Nanobody mutations at a strand-and-loop site on PaaD

A tyrosine stood out at this site on PaaD, a phenylacetic acid degradation protein from Bacillaceae. It sat on a strand among hydrophobic side chains, with lysine-bearing loops nearby.

Target sequence: MNKAIFDFMSNDPFARSLGMSITSVEEGFAKLSMTVDDSMVNFHGAMHGGVIFALADSAFALASNSYGSVAVGINVSMNFIKAAMPGDKLIAEASEVSKNFKLGIYQMKVKNESGDLIATAEGMVYRKKDKFGELV

Starting nanobody: EVKLVESGGGLVQPGGSLRLSCAASGSDSNLKVMGWYRQTPGKQRDLVADITIYGDTDYGDSVKGRFTISRDNTKNTVYLQMNSLKPEDTAVYYCYGANVGQPPYWGQGTQVTVSS

Structure prediction before any mutation:
Amino acid sequence: MNKAIFDFMSNDPFARSLGMSITSVEEGFAKLSMTVDDSMVNFHGAMHGGVIFALADSAFALASNSYGSVAVGINVSMNFIKAAMPGDKLIAEASEVSKNFKLGIYQMKVKNESGDLIATAEGMVYRKKDKFGELV
Amino acid sequence: EVKLVESGGGLVQPGGSLRLSCAASGSDSNLKVMGWYRQTPGKQRDLVADITIYGDTDYGDSVKGRFTISRDNTKNTVYLQMNSLKPEDTAVYYCYGANVGQPPYWGQGTQVTVSS
Repeated sequence: MNKAIFDFMSNDPFARSLGMSITSVEEGFAKLSMTVDDSMVNFHGAMHGGVIFALADSAFALASNSYGSVAVGINVSMNFIKAAMPGDKLIAEASEVSKNFKLGIYQMKVKNESGDLIATAEGMVYRKKDKFGELV
Repeated sequence: EVKLVESGGGLVQPGGSLRLSCAASGSDSNLKVMGWYRQTPGKQRDLVADITIYGDTDYGDSVKGRFTISRDNTKNTVYLQMNSLKPEDTAVYYCYGANVGQPPYWGQGTQVTVSS
């Protein structure tokens, strides 16, 4: 993994505000985790689906941008499988399914520490010519 | 199977304008990305502009601000408005289209010549 690309992507104020930690990033793959805190619940007391989405979306963004070319999400579809509760540690992975010069498809899975599937998603990116993570 | 048919090329003086069109037809002609590459003799094709089915755009550095890409999804057609043309814009312009998991589709090309 190119360090300049990694450093650029790791500066994500929104992900940081939700307490996300990057576990690994490789070309076409990303893994990160977060812990559900009490402020992240919906009116049923379970982890808000929007925060589950944010975690999966962060993995998607890291995996798709891992090559240093700007990749913009243009579609994401998510299934919510099992509720998560305050105190749970969640792990999101994004894996490349297909990529050509303009489009990429990624599959995301969010699991708890017990290996239970919390959510699945599939996302599509549009790959632009612009680069980032130039040596500084 | 997708067919791409370009039109609108030709000869124009420096500073002039041209509008290129490219229509997609055939099965699976709802292409996620459509656009234009150009090629001068002895060089590889370079991105001019492309656009997603949702309206997101990408432009080559040398054409930003002068060229505008648009598409009409009901006609499966992409348009390239080329303003402030320069001699260095002289090239064969190829329409292209892309979908997930498929090789790109290419048109036959249309010549654009910018000369006095």

All structures and effects here were computed rather than measured, by comparing predicted interfaces. Numbering runs sequentially along each chain, not by an antibody scheme.

Initially, the binder's CDR2 gathered around that tyrosine, target Y126, while CDR3 met the target's N100 to K102 loop and a hydrophobic patch of L103, I105 and M124. Each design was made from the best one so far, called the parent sequence.

The first design changed Y to F at position 96 and V to P at position 100, both in CDR3. Y96 had touched target F101 and K102, and V100 the hydrophobic patch. The predicted effect was positive, and both mutations were kept. F96 retained F101, P100 covered the same patch, and binder Q102 gained a backbone hydrogen bond to target N100. Proline may have steadied the loop, though neither mutation was tested alone.

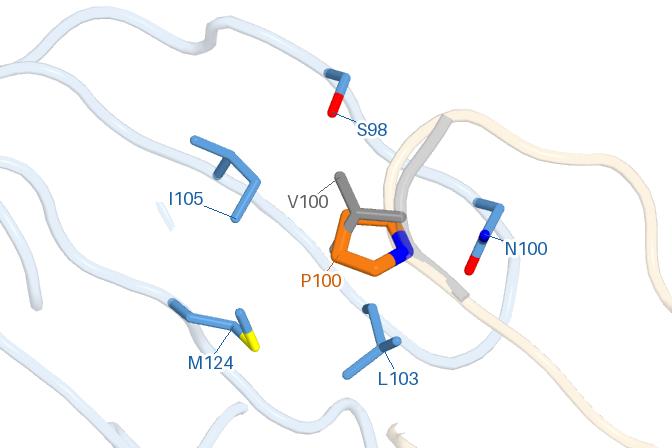
V to P at position 100, with the old side chain gray, the new one orange, and target residues including L103, I105 and M124 blue. Only one of the repeated predictions is pictured each time, with dashes for its possible hydrogen bonds; the text follows the consensus of the predictions, so the two can differ.

Next came P to I at position 100, replacing the proline that lay against target L103, I105 and M124. This scored below the parent sequence. Isoleucine reached target S98, K99 and G104 but left M124, and binder Q102 lost its bond to target N100, suggesting that the loop had shifted.

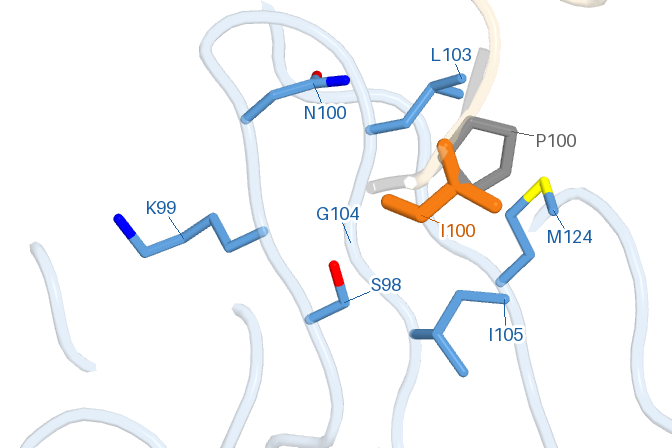
P to I at position 100, with target S98, K99, L103, I105 and M124.

Another design put an aromatic ring over the same patch, with P to F at position 100. It was predicted to impair binding severely. Phenylalanine kept the proline's partners and added target G104, while binder K32 lost target M124. The ring was probably too bulky to fit without disturbing its neighbors.

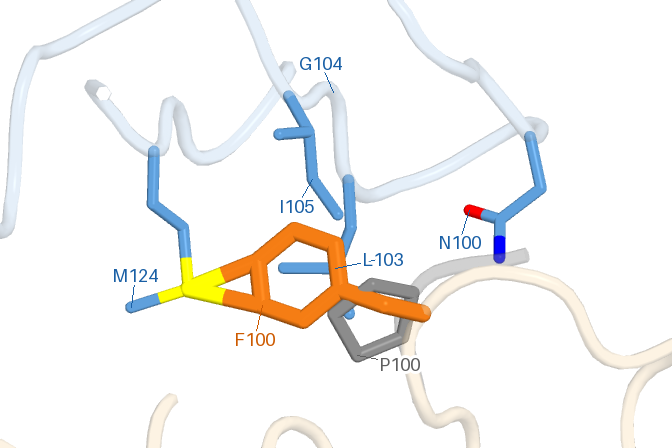
P to F at position 100, with target L103, G104, I105 and M124.

V to I at position 33 in CDR1 was paired with N to H at position 99 in CDR3. V33 had touched target K102, L103 and Y126, and the backbone of N99 had bonded to target N100. The pair scored far below the parent sequence. Both positions kept their contacts, but binder K32 lost target M124 and binder D50 lost its backbone bond to target Y126. Added bulk at either position may have nudged the interface.

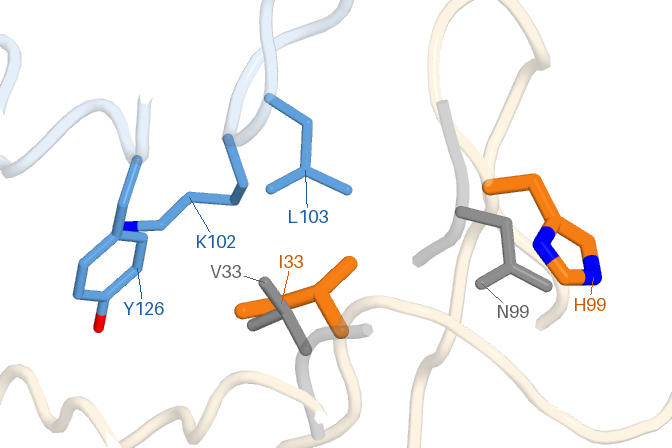
V to I at position 33 and N to H at position 99, with target K102, L103 and Y126.

V to A at position 33 then shortened that same side chain, lodged among target K102, L103 and Y126. The predicted effect was negative. Alanine reached only L103, so it presumably left space that valine had filled.

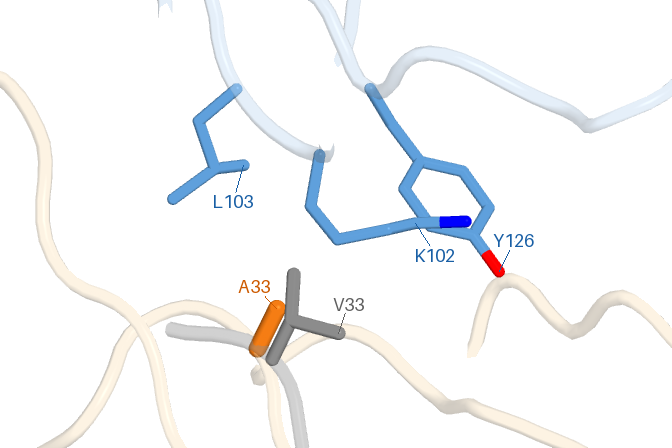
V to A at position 33, with target K102, L103 and Y126.

The next design combined D to N at positions 50 and 56 in CDR2 with G to R at position 101 in CDR3. D50 had formed a salt bridge with target K102 and hydrogen bonds with Y126, D56 had rested on Y126, and G101 had grazed target S98 and N100. Together they were predicted to diminish binding greatly. Both asparagines made only marginal contact, R101 met target S98, and binder V33, Y37 and T57 lost interactions too. Removing the salt bridge was a plausible cause, although the mutations were not separated.

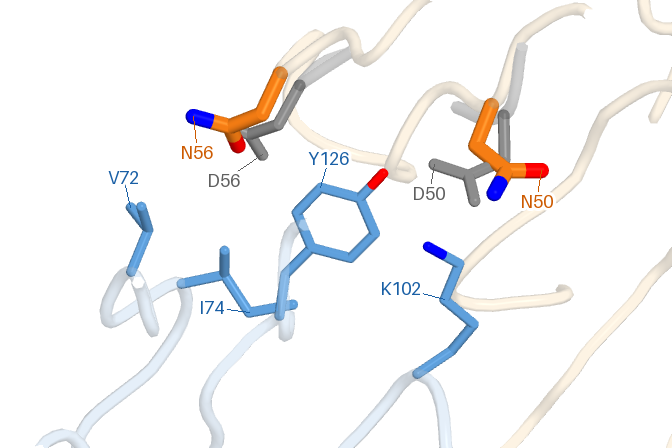
D to N at positions 50 and 56, with target V72, I74, K102 and Y126.

K to F at position 32 in CDR1 came with F to Y at position 96 and P to F at position 100. K32 had lain along target L103 and M124, F96 against target F101, and P100 on the hydrophobic patch. The predicted effect was strongly negative. F32 lost M124, while Y96 added target K102 and F100 added G104. Since F100 had fared poorly alone, it may have accounted for much of the drop.

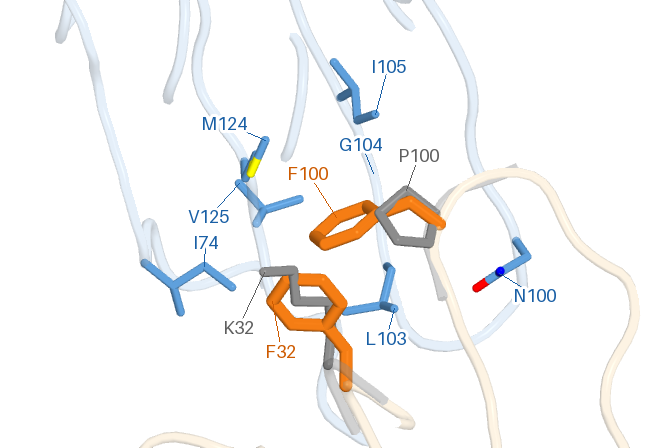
P to F at position 100 and K to F at position 32, with target L103, G104, I105 and M124.

Another combination was K to R at position 32, D to S at position 56 and P to H at position 100. K32 and P100 had shared the hydrophobic patch, and D56 had touched target Y126. It scored well below the parent sequence, a large drop. R32 and S56 kept the old contacts, but H100 lost target L103. That fitted a preference for compact residues at position 100, without isolating it.

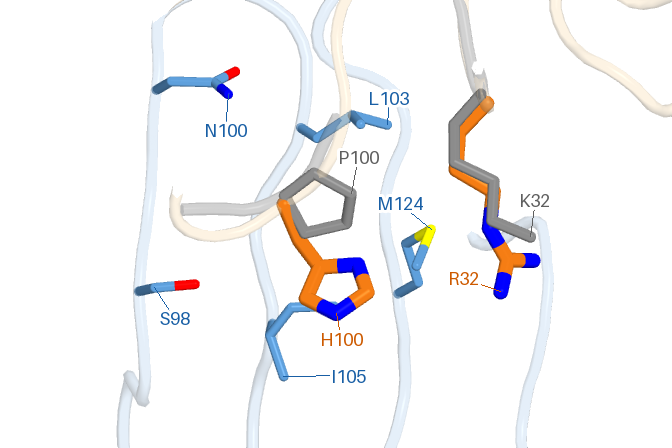
P to H at position 100 and K to R at position 32, with target L103, I105 and M124.

A to N at position 98 replaced a CDR3 residue that had only brushed target K102 and L103. This was predicted to improve binding and entered the parent sequence. Asparagine lay against K102 and hydrogen bonded to its backbone, probably anchoring the loop in a way a methyl group could not.

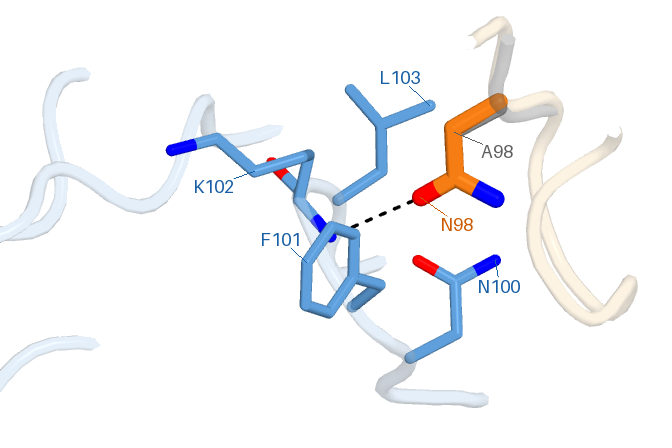
A to N at position 98, with target N100, F101, K102 and L103.

L to F at position 31 in CDR1 accompanied D to M at position 56 and T to V at position 57 in CDR2. L31 had made no consistent target contact, D56 had touched target Y126, and the backbone of T57 had bonded to target K128. The trio was predicted to boost binding and was carried forward. M56 spanned target V72, I74 and Y126, whereas V57 made little contact and F31 still had no steady partner. Methionine's hydrophobic reach was a likely explanation, but any of the three could have contributed.

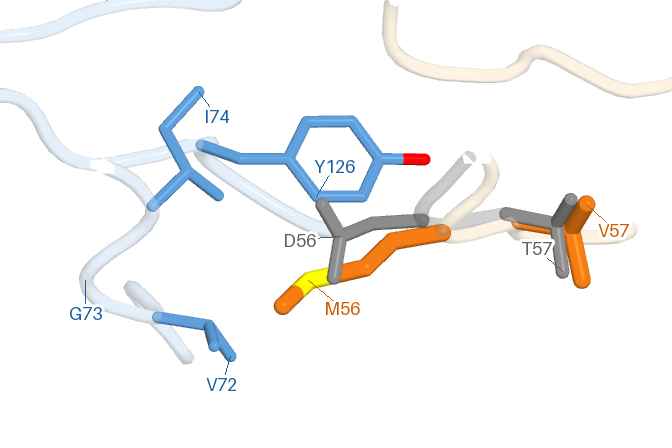
D to M at position 56 and T to V at position 57, with target V72, I74 and Y126.

Y to F at position 54 removed the hydroxyl from a CDR2 ring resting on target I74. The predicted effect was neutral, and the parent sequence stayed. Phenylalanine also rested on I74, suggesting the hydroxyl mattered little.

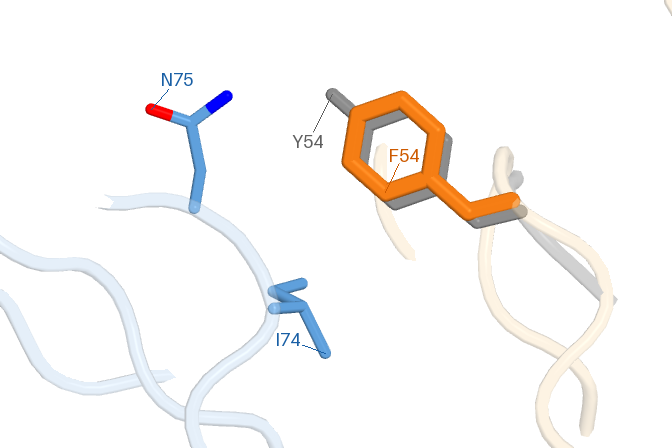
Y to F at position 54, with target I74 and N75.

D to T at position 58 altered a CDR2 residue that had bonded to target Y126 and the K129 backbone, touched K128, and sat near the like-charged D130. It was predicted to diminish binding. Threonine hydrogen bonded to Y126 but lost K128 and K129. Holding that loop apparently mattered more than relieving charge repulsion.

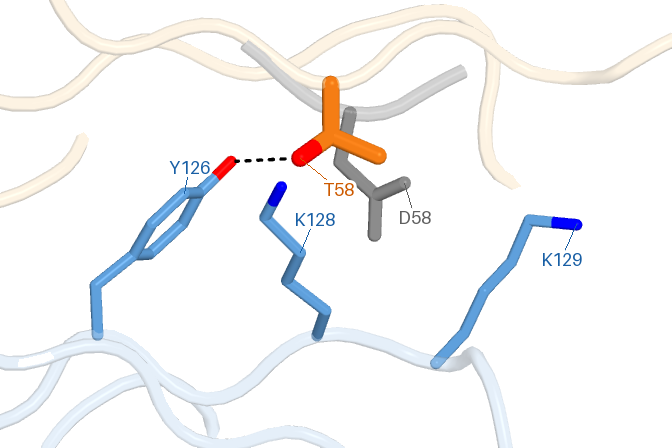
D to T at position 58, with target Y126, K128 and K129.

Q to H at position 102 changed a CDR3 residue whose backbone had bonded to target N100. It scored about level with the parent sequence and was not kept. The bond persisted, as might be expected for a main-chain contact.

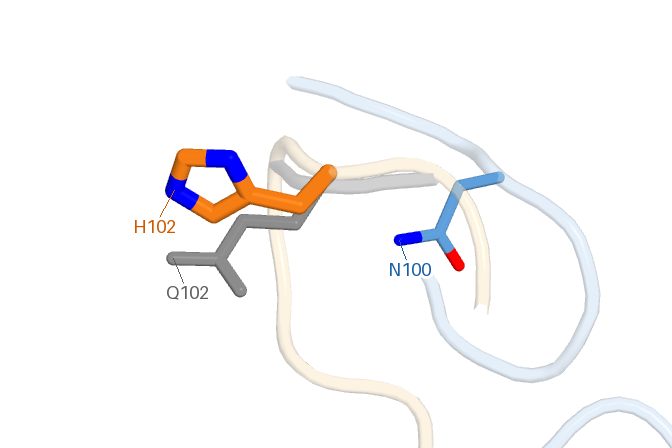
Q to H at position 102, with target N100.

F to M at position 96 was tried with P to G at position 104. Both CDR3 residues had touched target F101, and F96 by now also met K102. Predicted binding was essentially unchanged, so neither was adopted. M96 kept F101, G104 lost steady contact, and binder D58 gained a salt bridge to target K102, perhaps offsetting the losses.

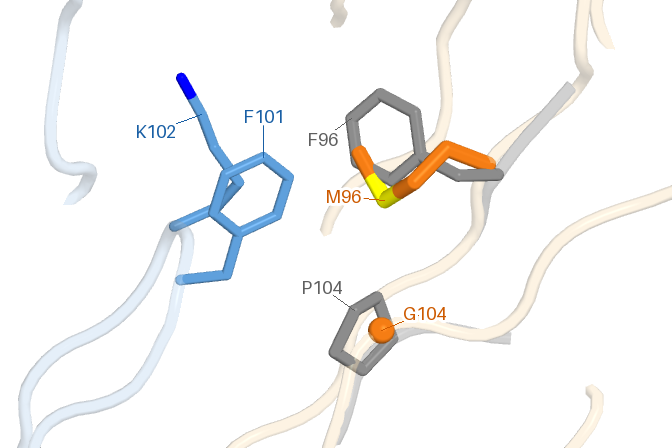
F to M at position 96 and P to G at position 104, with target F101 and K102.

Y to N at position 54 was combined with D to T at position 58 and F to I at position 96. Y54 had touched target I74, D58 had held target Y126, K128 and K129, and F96 had met target F101 and K102. This scored below the parent sequence. N54 bonded to the I74 backbone, T58 kept only Y126, and I96 only F101. T58 had been unfavorable alone and may have explained the decline.

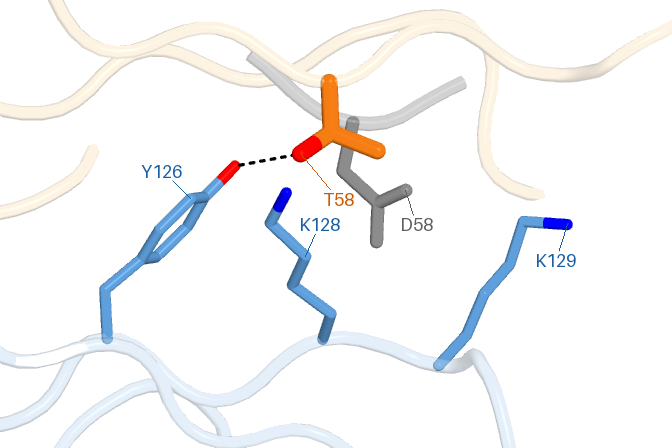
D to T at position 58, shown beside target Y126, K128 and K129.

The best design overall therefore carried F31, M56, V57, F96, N98 and P100. It scored far above the starting nanobody, with a confidently predicted interface.

Its sequence: EVKLVESGGGLVQPGGSLRLSCAASGSDSNFKVMGWYRQTPGKQRDLVADITIYGMVDYGDSVKGRFTISRDNTKNTVYLQMNSLKPEDTAVYYCFGNNPGQPPYWGQGTQVTVSS

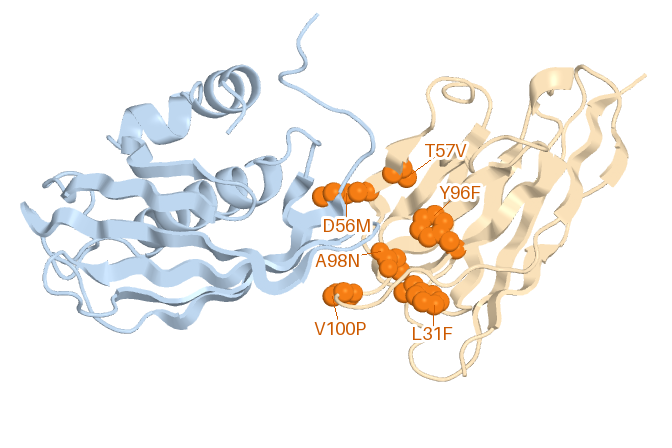
The whole final complex, with the target pale blue, the binder pale orange, and side chains that differ from the start as orange spheres.

For this target, the predictions favored compact binder residues around the hydrophobic strands: proline at position 100 over target L103, I105 and M124, and valine at 33 between L103 and Y126. They favored aspartate at 58 for the target's K128 and K129 loop, and asparagine at 98 for its K102 backbone. With evidence only from combined mutations, they also supported an acid at 50 facing target K102, a long hydrophobic side chain at 56, and phenylalanine at 96 beside target F101. Either tyrosine or phenylalanine served at binder position 54, and glutamine or histidine at 102. They argued against larger side chains at 100, alanine at 33, threonine at 58 and, less certainly, removing the charge at 50.